The target is an EFTu-like domain-containing protein (translation elongation factor) from Bacteroidota, possibly a single domain of it: MGKAFGTDSQSTAVTAKYTIKDTFKITGRGLVLAGHIDEGIIYIGDFIEFNALDKRRKRKITGIEGIRKANPNKTNTGLLIKCEDENEIDELRTWRPDNEVGLIFKE

The starting design is a 72-residue minibinder: SIEEEVKKIYYGEVEDFKSLPPSEKAKYKSEEEINDFILIFFYFFAREFLRERGVSDDEIERIIDEALKEVQ

Modelled complex:
């Protein structure tokens, strides 16, 4: 296979992977995904793509916090995400992630 | 009580923020960012605490909501 040339400005490449372990709503802020980063680096403004309740979703990450006292093999990061509306927030706060792996993109 | 333990978790996160080194505190530029720090850690640890004790998800939400009314 030959090499490709050009500026790679597309956001289709996965830049990180994140295992989602829990979800909860923070009133006035929105929905948090709690979990851990499997590989790569996540930045505010990135997007996370994941399956929840039989729907493939892609949402902007608007906040990132490290979770203190986490076991190294457990949840160590919270991601605040922008849902489409309050209905999605109410829907996702009841979702049981079952270790869903989210794929991180710059766009 | 379980309710008192949950409130202690909240106050612990407030104290954890206050105890951050000045260089770390400087990263937080607004009340919103500070609240995000406190609430994200509080929710996560309070939920873990209650689940470890067999509390149902519906009751977890109720207990956390009531605790927040009392501490905020």
């Amino acid at each position: 296979m030959g090499k490709a040339f050009g500026t790679d400005s597309q956001s289709t490449a996965v830049t990180a992977k994140y295992t989602i372990k829990d979800t909860f709503k923070i009133t006035g802020r929105g929905l948090v995904l709690a979990g851990h980063i499997d590989e790569g680096i996540i930045y505010i403004g990135d997007f996370i793509e994941f399956n929840a309740l039989d729907k493939r979703r892609k949402r902007k990450i608007t906040g990132i916090e490290g979770i203190r006292k986490a076991n190294p093999n457990k949840t160590n990061t919270g991601l605040l995400i922008k849902c489409e509306d309050e209905n999605e927030i109410d829907e996702l706060r009841t979702w049981r992630p079952d270790n869903e792996v989210g794929l991180i993109f710059k766009e | 009580s379980i309710e008192e333990e949950v409130k202690k978790i909240y106050y612990g996160e407030v104290e954890d923020f206050k105890s951050l080194p000045p260089s770390e505190k400087a990263k937080y530029k607004s009340e919103e960012e500070i609240n995000d720090f406190i609430l994200i850690f509080f929710y996560f640890f309070a939920r873990e605490f209650l689940r470890e004790r067999g509390v149902s998800d519906d009751e977890i939400e109720r207990i956390i909501d009531e605790a927040l009314k009392e501490v905020q």

The site on the target is a hydrophobic patch, including Phe24, Ile26 and Ile67, bordered by charged residues such as Asp22, Glu65, Arg68, Arg93 and Arg96. The binder lays its third helix across the patch, while its first and fourth helices reach the border. All structures and binding outcomes described here are computed predictions, not measurements.

The first variant puts tryptophan in place of the binder's Tyr28 and methionine in place of Arg47, and is predicted to bind far more weakly. Tyr28, in a loop, hydrogen-bonds to target Glu65. Arg47, on helix 3, pairs with target Asp22 and hydrogen-bonds to the backbone of target Thr23, which methionine cannot reproduce. The variant has no reliable pose, however, and either mutation could be responsible.

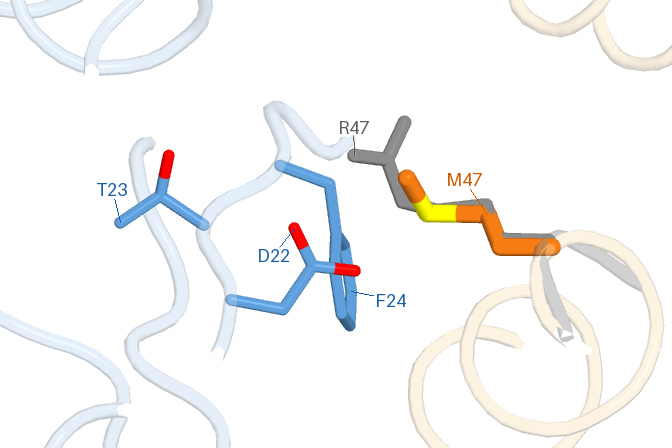
Methionine in place of Arg47, overlaid on the earlier pose, with the old side chain gray, the new one orange, and target Asp22, Thr23 and Phe24 blue. Only one of the repeated predictions is pictured each time, with dashes for its possible hydrogen bonds; the discussion ignores those that don't recur across predictions.

Leucine in place of Ile40, with tyrosine in place of Phe44, gives a large predicted loss. In the starting design, Ile40 rests on target Ile26 and Glu65, and Phe44 on target Phe24, Ile67 and Thr75. Burying a hydroxyl there may be costly, but the new complex is too uncertain to tell.

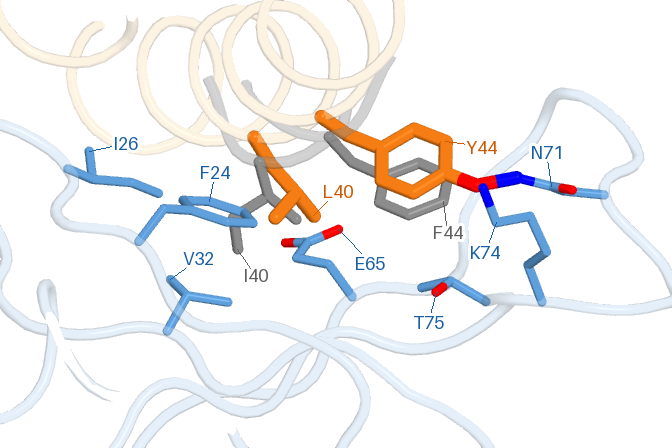
Leucine and tyrosine in place of Ile40 and Phe44, near target Phe24, Ile26, Glu65 and Thr75.

With histidine in place of Glu33 and tryptophan in place of Leu39, the design is far inferior by the score. Glu33 only grazes target Glu65, whereas Leu39 sits against target Ile26, where an indole might be too bulky. Without a trustworthy pose, that remains a guess.

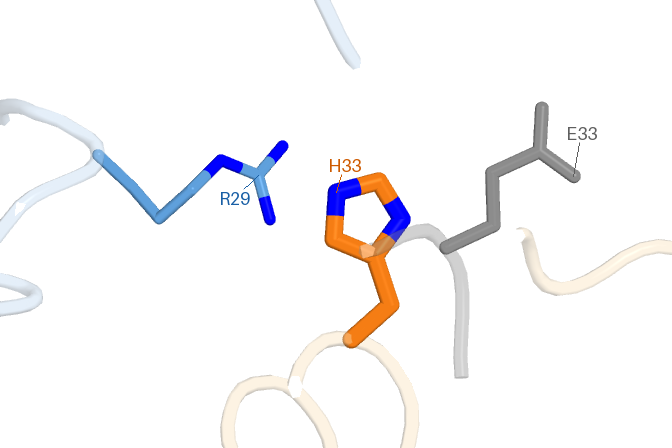
Histidine in place of Glu33, with target Arg29.

Arginine in place of Tyr43 is predicted to diminish binding. The tyrosine lies over target Phe24, Lys25 and Ile26. The variant cannot be placed confidently, but a flexible, charged chain plausibly suits this surface less than a flat ring.

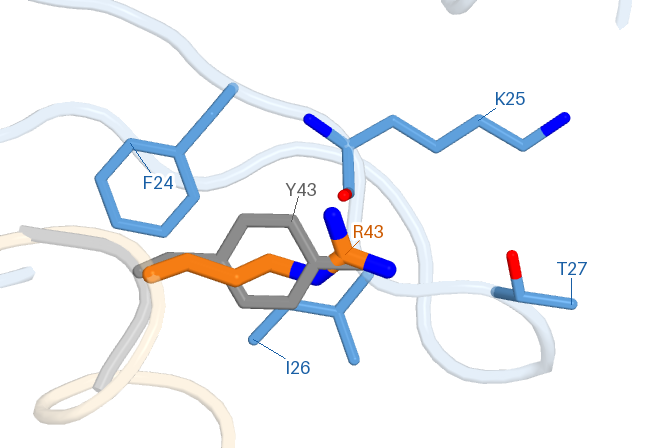
Arginine in place of Tyr43, overlaid on the earlier pose beside target Phe24, Lys25 and Ile26.

Leucine in place of Ile40, now alone, makes a poorer predicted binder. Its contacts are uncertain. Because the two side chains are isomers, shape is the likely cause: branching close to the backbone may fit better against target Ile26 and Glu65.

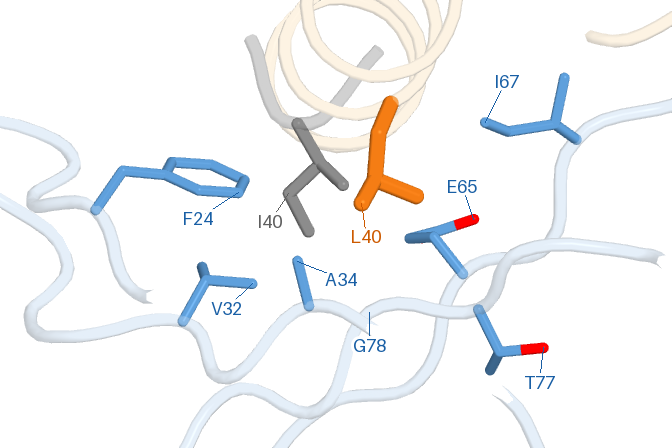
Leucine in place of Ile40, near target Val32, Glu65 and Ile67.

Tyrosine in place of Phe41, together with tryptophan in place of Arg47, is a predicted loss. Phe41 covers target Gly66, Ile67 and Arg68, and replacing Arg47 again removes a partner for target Asp22. No dependable pose emerges, and the two effects cannot be separated.

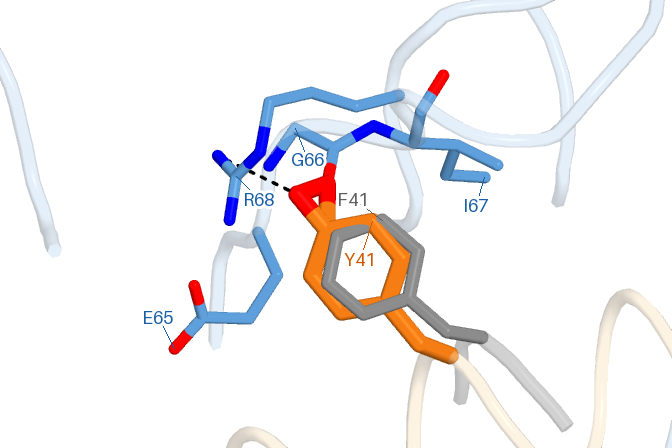
Tyrosine in place of Phe41, along target Glu65 to Arg68.

Histidine in place of Phe41 is predicted to boost binding greatly. The smaller ring still touches target Ile67 and Arg68, and adds hydrogen bonds to the backbone of target Gly66 and Arg68. Its nitrogens apparently satisfy polar groups that phenylalanine merely covers. Binder Glu13 and Asp16 also gain salt bridges to target Lys69. This variant replaces the starting design as the running best.

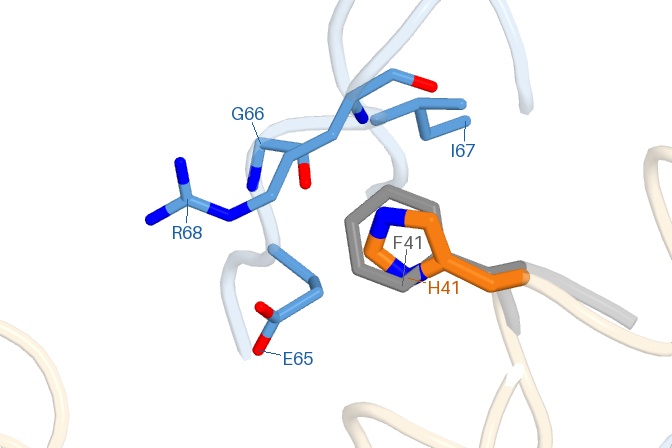
Histidine in place of Phe41, along target Glu65 to Arg68.

Aspartate in place of Phe45, with histidine in place of Arg53, yields a far poorer predicted binder. Phe45 leans on target Ile67 and Lys69, while aspartate finds no lasting partner. Position 53 has no steady contact with either residue, so the lost nonpolar packing is the likelier cause.

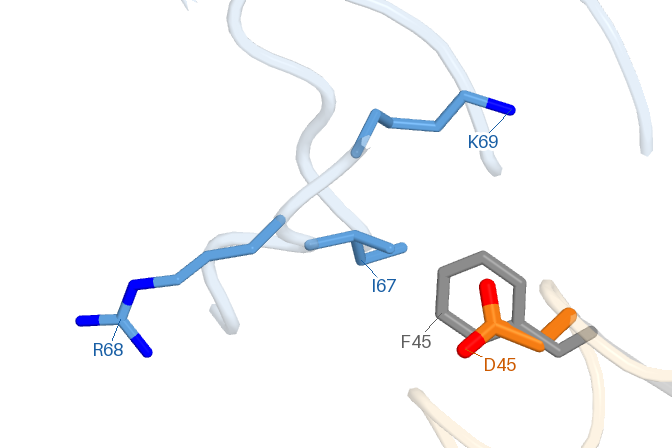
Aspartate in place of Phe45, near target Ile67, Arg68 and Lys69.

Histidine in place of Tyr43 leaves predicted binding about level. The ring keeps target Phe24 but lets go of target Ile26, which binder Ile40 picks up, perhaps in compensation. The mutation is not kept.

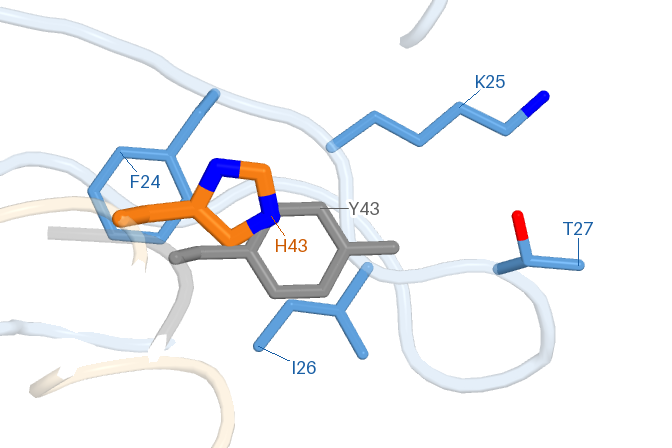
Histidine in place of Tyr43, beside target Phe24 to Thr27.

A variant with tryptophan in place of Leu20 and tyrosine in place of Arg47 is predicted to bind much more weakly. Loop position 20 touches target Arg68 either way. Tyr47 still meets target Phe24, but lacks arginine's bonds to target Asp22 and Thr23, a plausible source of the loss. Binder contacts with target Arg29 and Ile26 disappear as well.

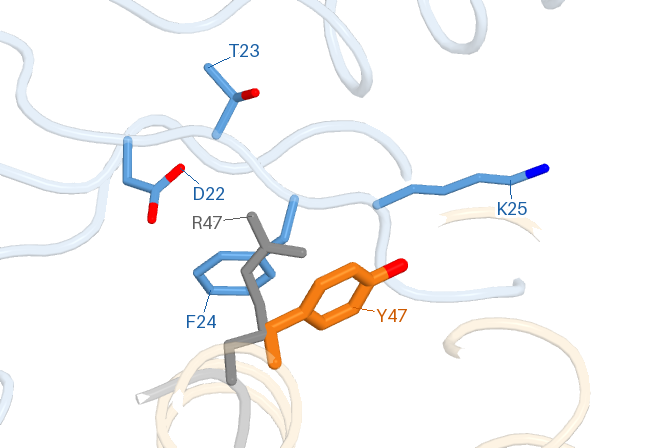
Tyrosine in place of Arg47, near target Asp22, Thr23 and Phe24.

Aspartate in place of the binder's Glu24, plus valine in place of Phe45, is about equal by the score. On helix 2, the shorter acid preserves the salt bridge to target Arg68. Valine loses target Ile67 but holds target Lys69, suggesting that a smaller nonpolar group suffices. The running best stands.

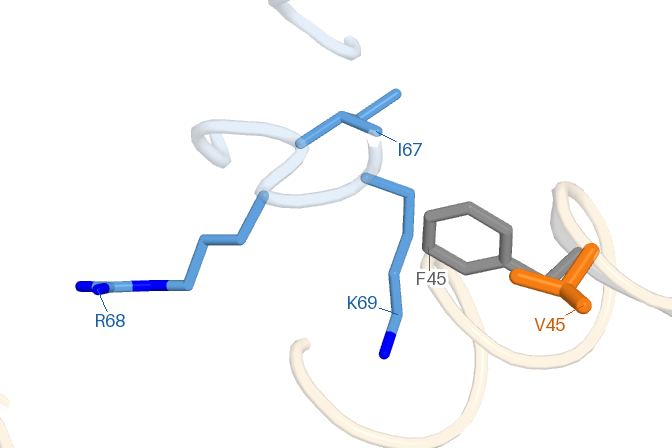
Valine in place of Phe45, near target Ile67, Arg68 and Lys69.

Arginine in place of Tyr43, this time alongside His41, brings a large predicted loss. Arginine touches target Phe24 and hydrogen-bonds to the backbone of target Lys25, but gives up target Ile26. Helix 1 also loses its salt bridges to target Lys69, so accommodating arginine may unsettle the wider interface.

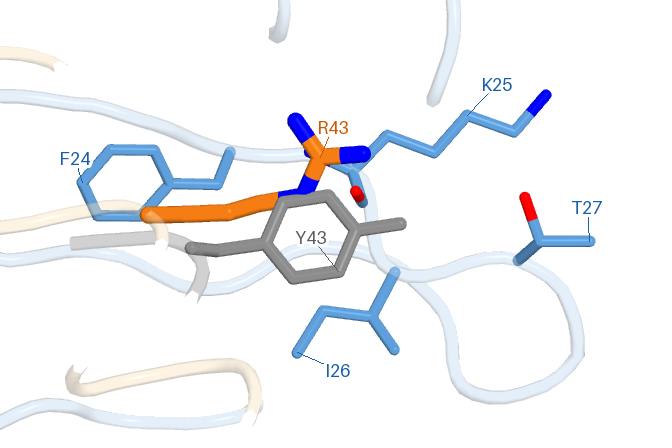
Arginine in place of Tyr43, beside target Phe24 to Thr27.

Glycine in place of Phe37 and valine in place of Ile40 make little difference to predicted binding. Glycine surrenders most of the ring's contact with target Glu65 and Arg68. Valine, branched like isoleucine, keeps target Glu65 and trades target Ile67 for Ile26. New hydrogen bonds to target Thr27 may offset the lost packing. Neither mutation is retained.

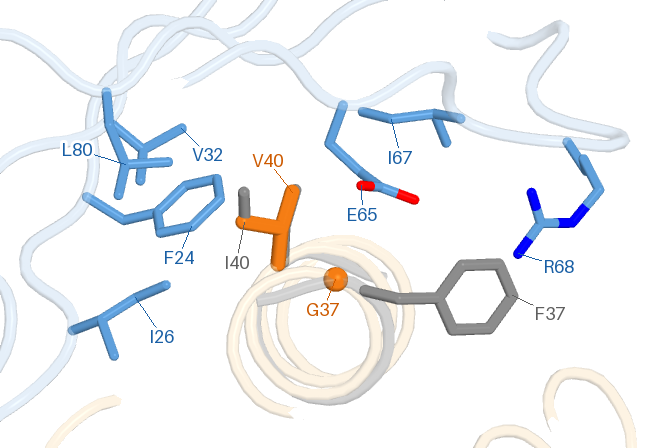
Glycine and valine in place of Phe37 and Ile40, near target Ile26, Glu65, Ile67 and Arg68.

Histidine in place of Tyr43, combined with proline in place of Glu61, is predicted to bind more tightly. His43 again contacts only target Phe24. On helix 4, proline scarcely reaches target Arg93, whose salt bridge passes from binder Glu61 to Asp65. Since His43 alone is neutral, the gain seems to need proline, perhaps through a shift in that helix. Both mutations join the running best.

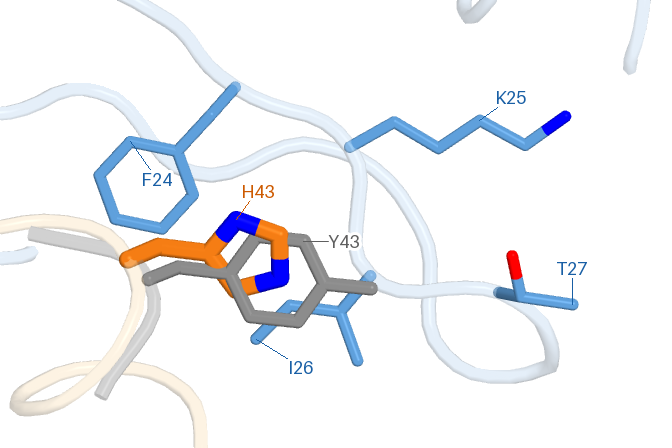
Histidine in place of Tyr43, with target Phe24, Lys25 and Ile26.

Phenylalanine in place of Asp57 is roughly even by the score. This helix 4 position exchanges a salt bridge with target Arg96 for packing that extends from that arginine to target Thr94, apparently a fair trade. The running best is unchanged.

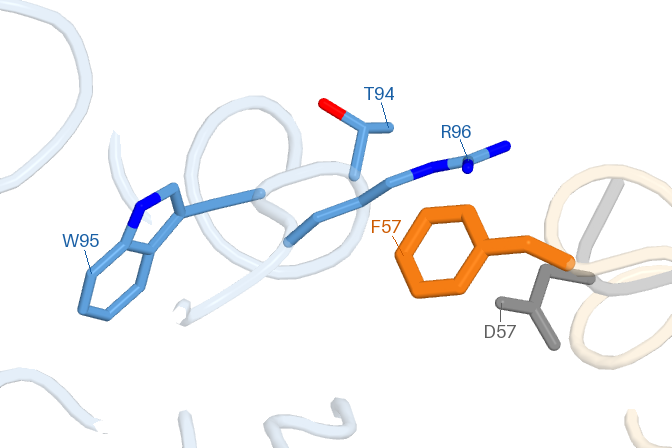
Phenylalanine in place of Asp57, near target Thr94, Trp95 and Arg96.

Isoleucine in place of Phe44, along with phenylalanine in place of Asp57, makes a better predicted binder. On the target, isoleucine keeps Ile67 and Thr75, leaves Ala70, and reaches Phe24 and Ala34. Phe57 packs as it does alone, so the gain probably depends on Ile44 fitting the hydrophobic patch more closely. Although His41 loses its hydrogen bond to target Arg68, both mutations carry forward.

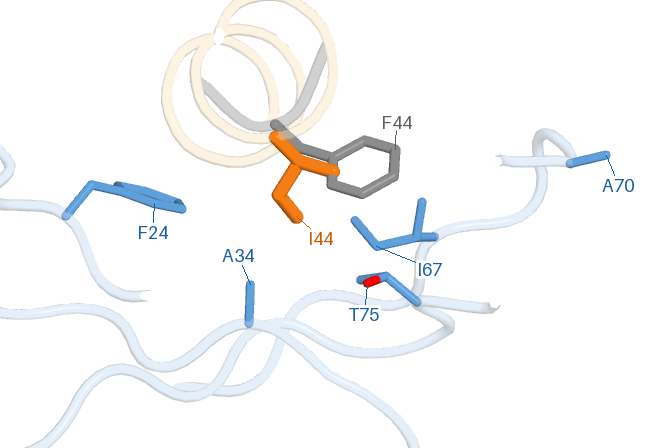
Isoleucine in place of Phe44, among target Phe24, Ala34, Ile67 and Thr75.

Arginine in place of Phe37, with tyrosine in place of Phe57, leaves predicted binding essentially unchanged. Arg37 adds a salt bridge to target Glu65, and Tyr57 swaps contact with target Thr94 for a hydrogen bond to the backbone of target Trp95. These bonds may only repay the cost of shedding water. Neither mutation is adopted.

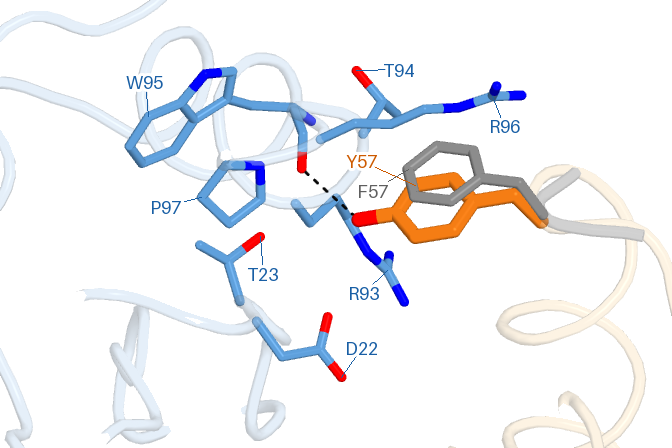
Tyrosine in place of Phe57, near target Thr94, Trp95 and Arg96.

The best design overall carries His41, His43, Ile44, Phe57 and Pro61, has a confidently modelled interface, and is predicted to bind far more tightly than the start: SIEEEVKKIYYGEVEDFKSLPPSEKAKYKSEEEINDFILIHFHIFAREFLRERGVSFDEIPRIIDEALKEVQ

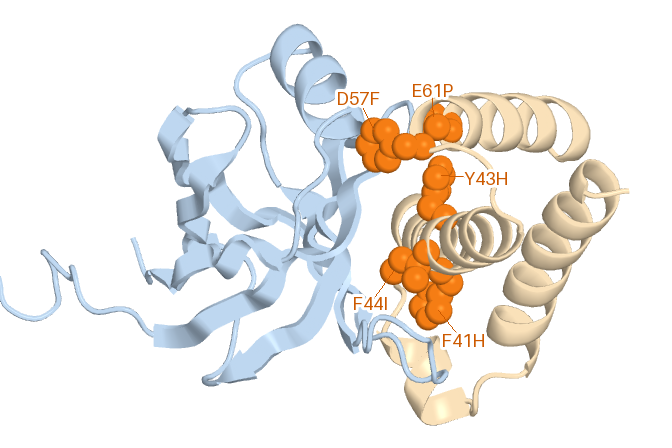
The final complex, with the target pale blue, the binder pale orange, and side chains that differ from the start as orange spheres.

For this target, the predictions favor a central helix with well-fitted nonpolar side chains: isoleucine at binder position 44, a beta-branched residue at 40, and phenylalanine or valine at 45. They favor histidine at 41, where it can hydrogen-bond to the target backbone around Gly66, and a ring at 43 against target Phe24. At the border, they support keeping binder Arg47 opposite target Asp22, and acids facing target Arg29, Lys69 and Arg93. On helix 4, Pro61 is favored in company with His43, while position 57 accepts an acid or an aromatic ring.

The clearest things to avoid are arginine at 43 and leucine at 40, each a predicted loss on its own. Aspartate at 45, tyrosine at 44, tryptophan at 39 and replacements for Arg47 also look unfavorable, though that evidence comes only from paired mutations.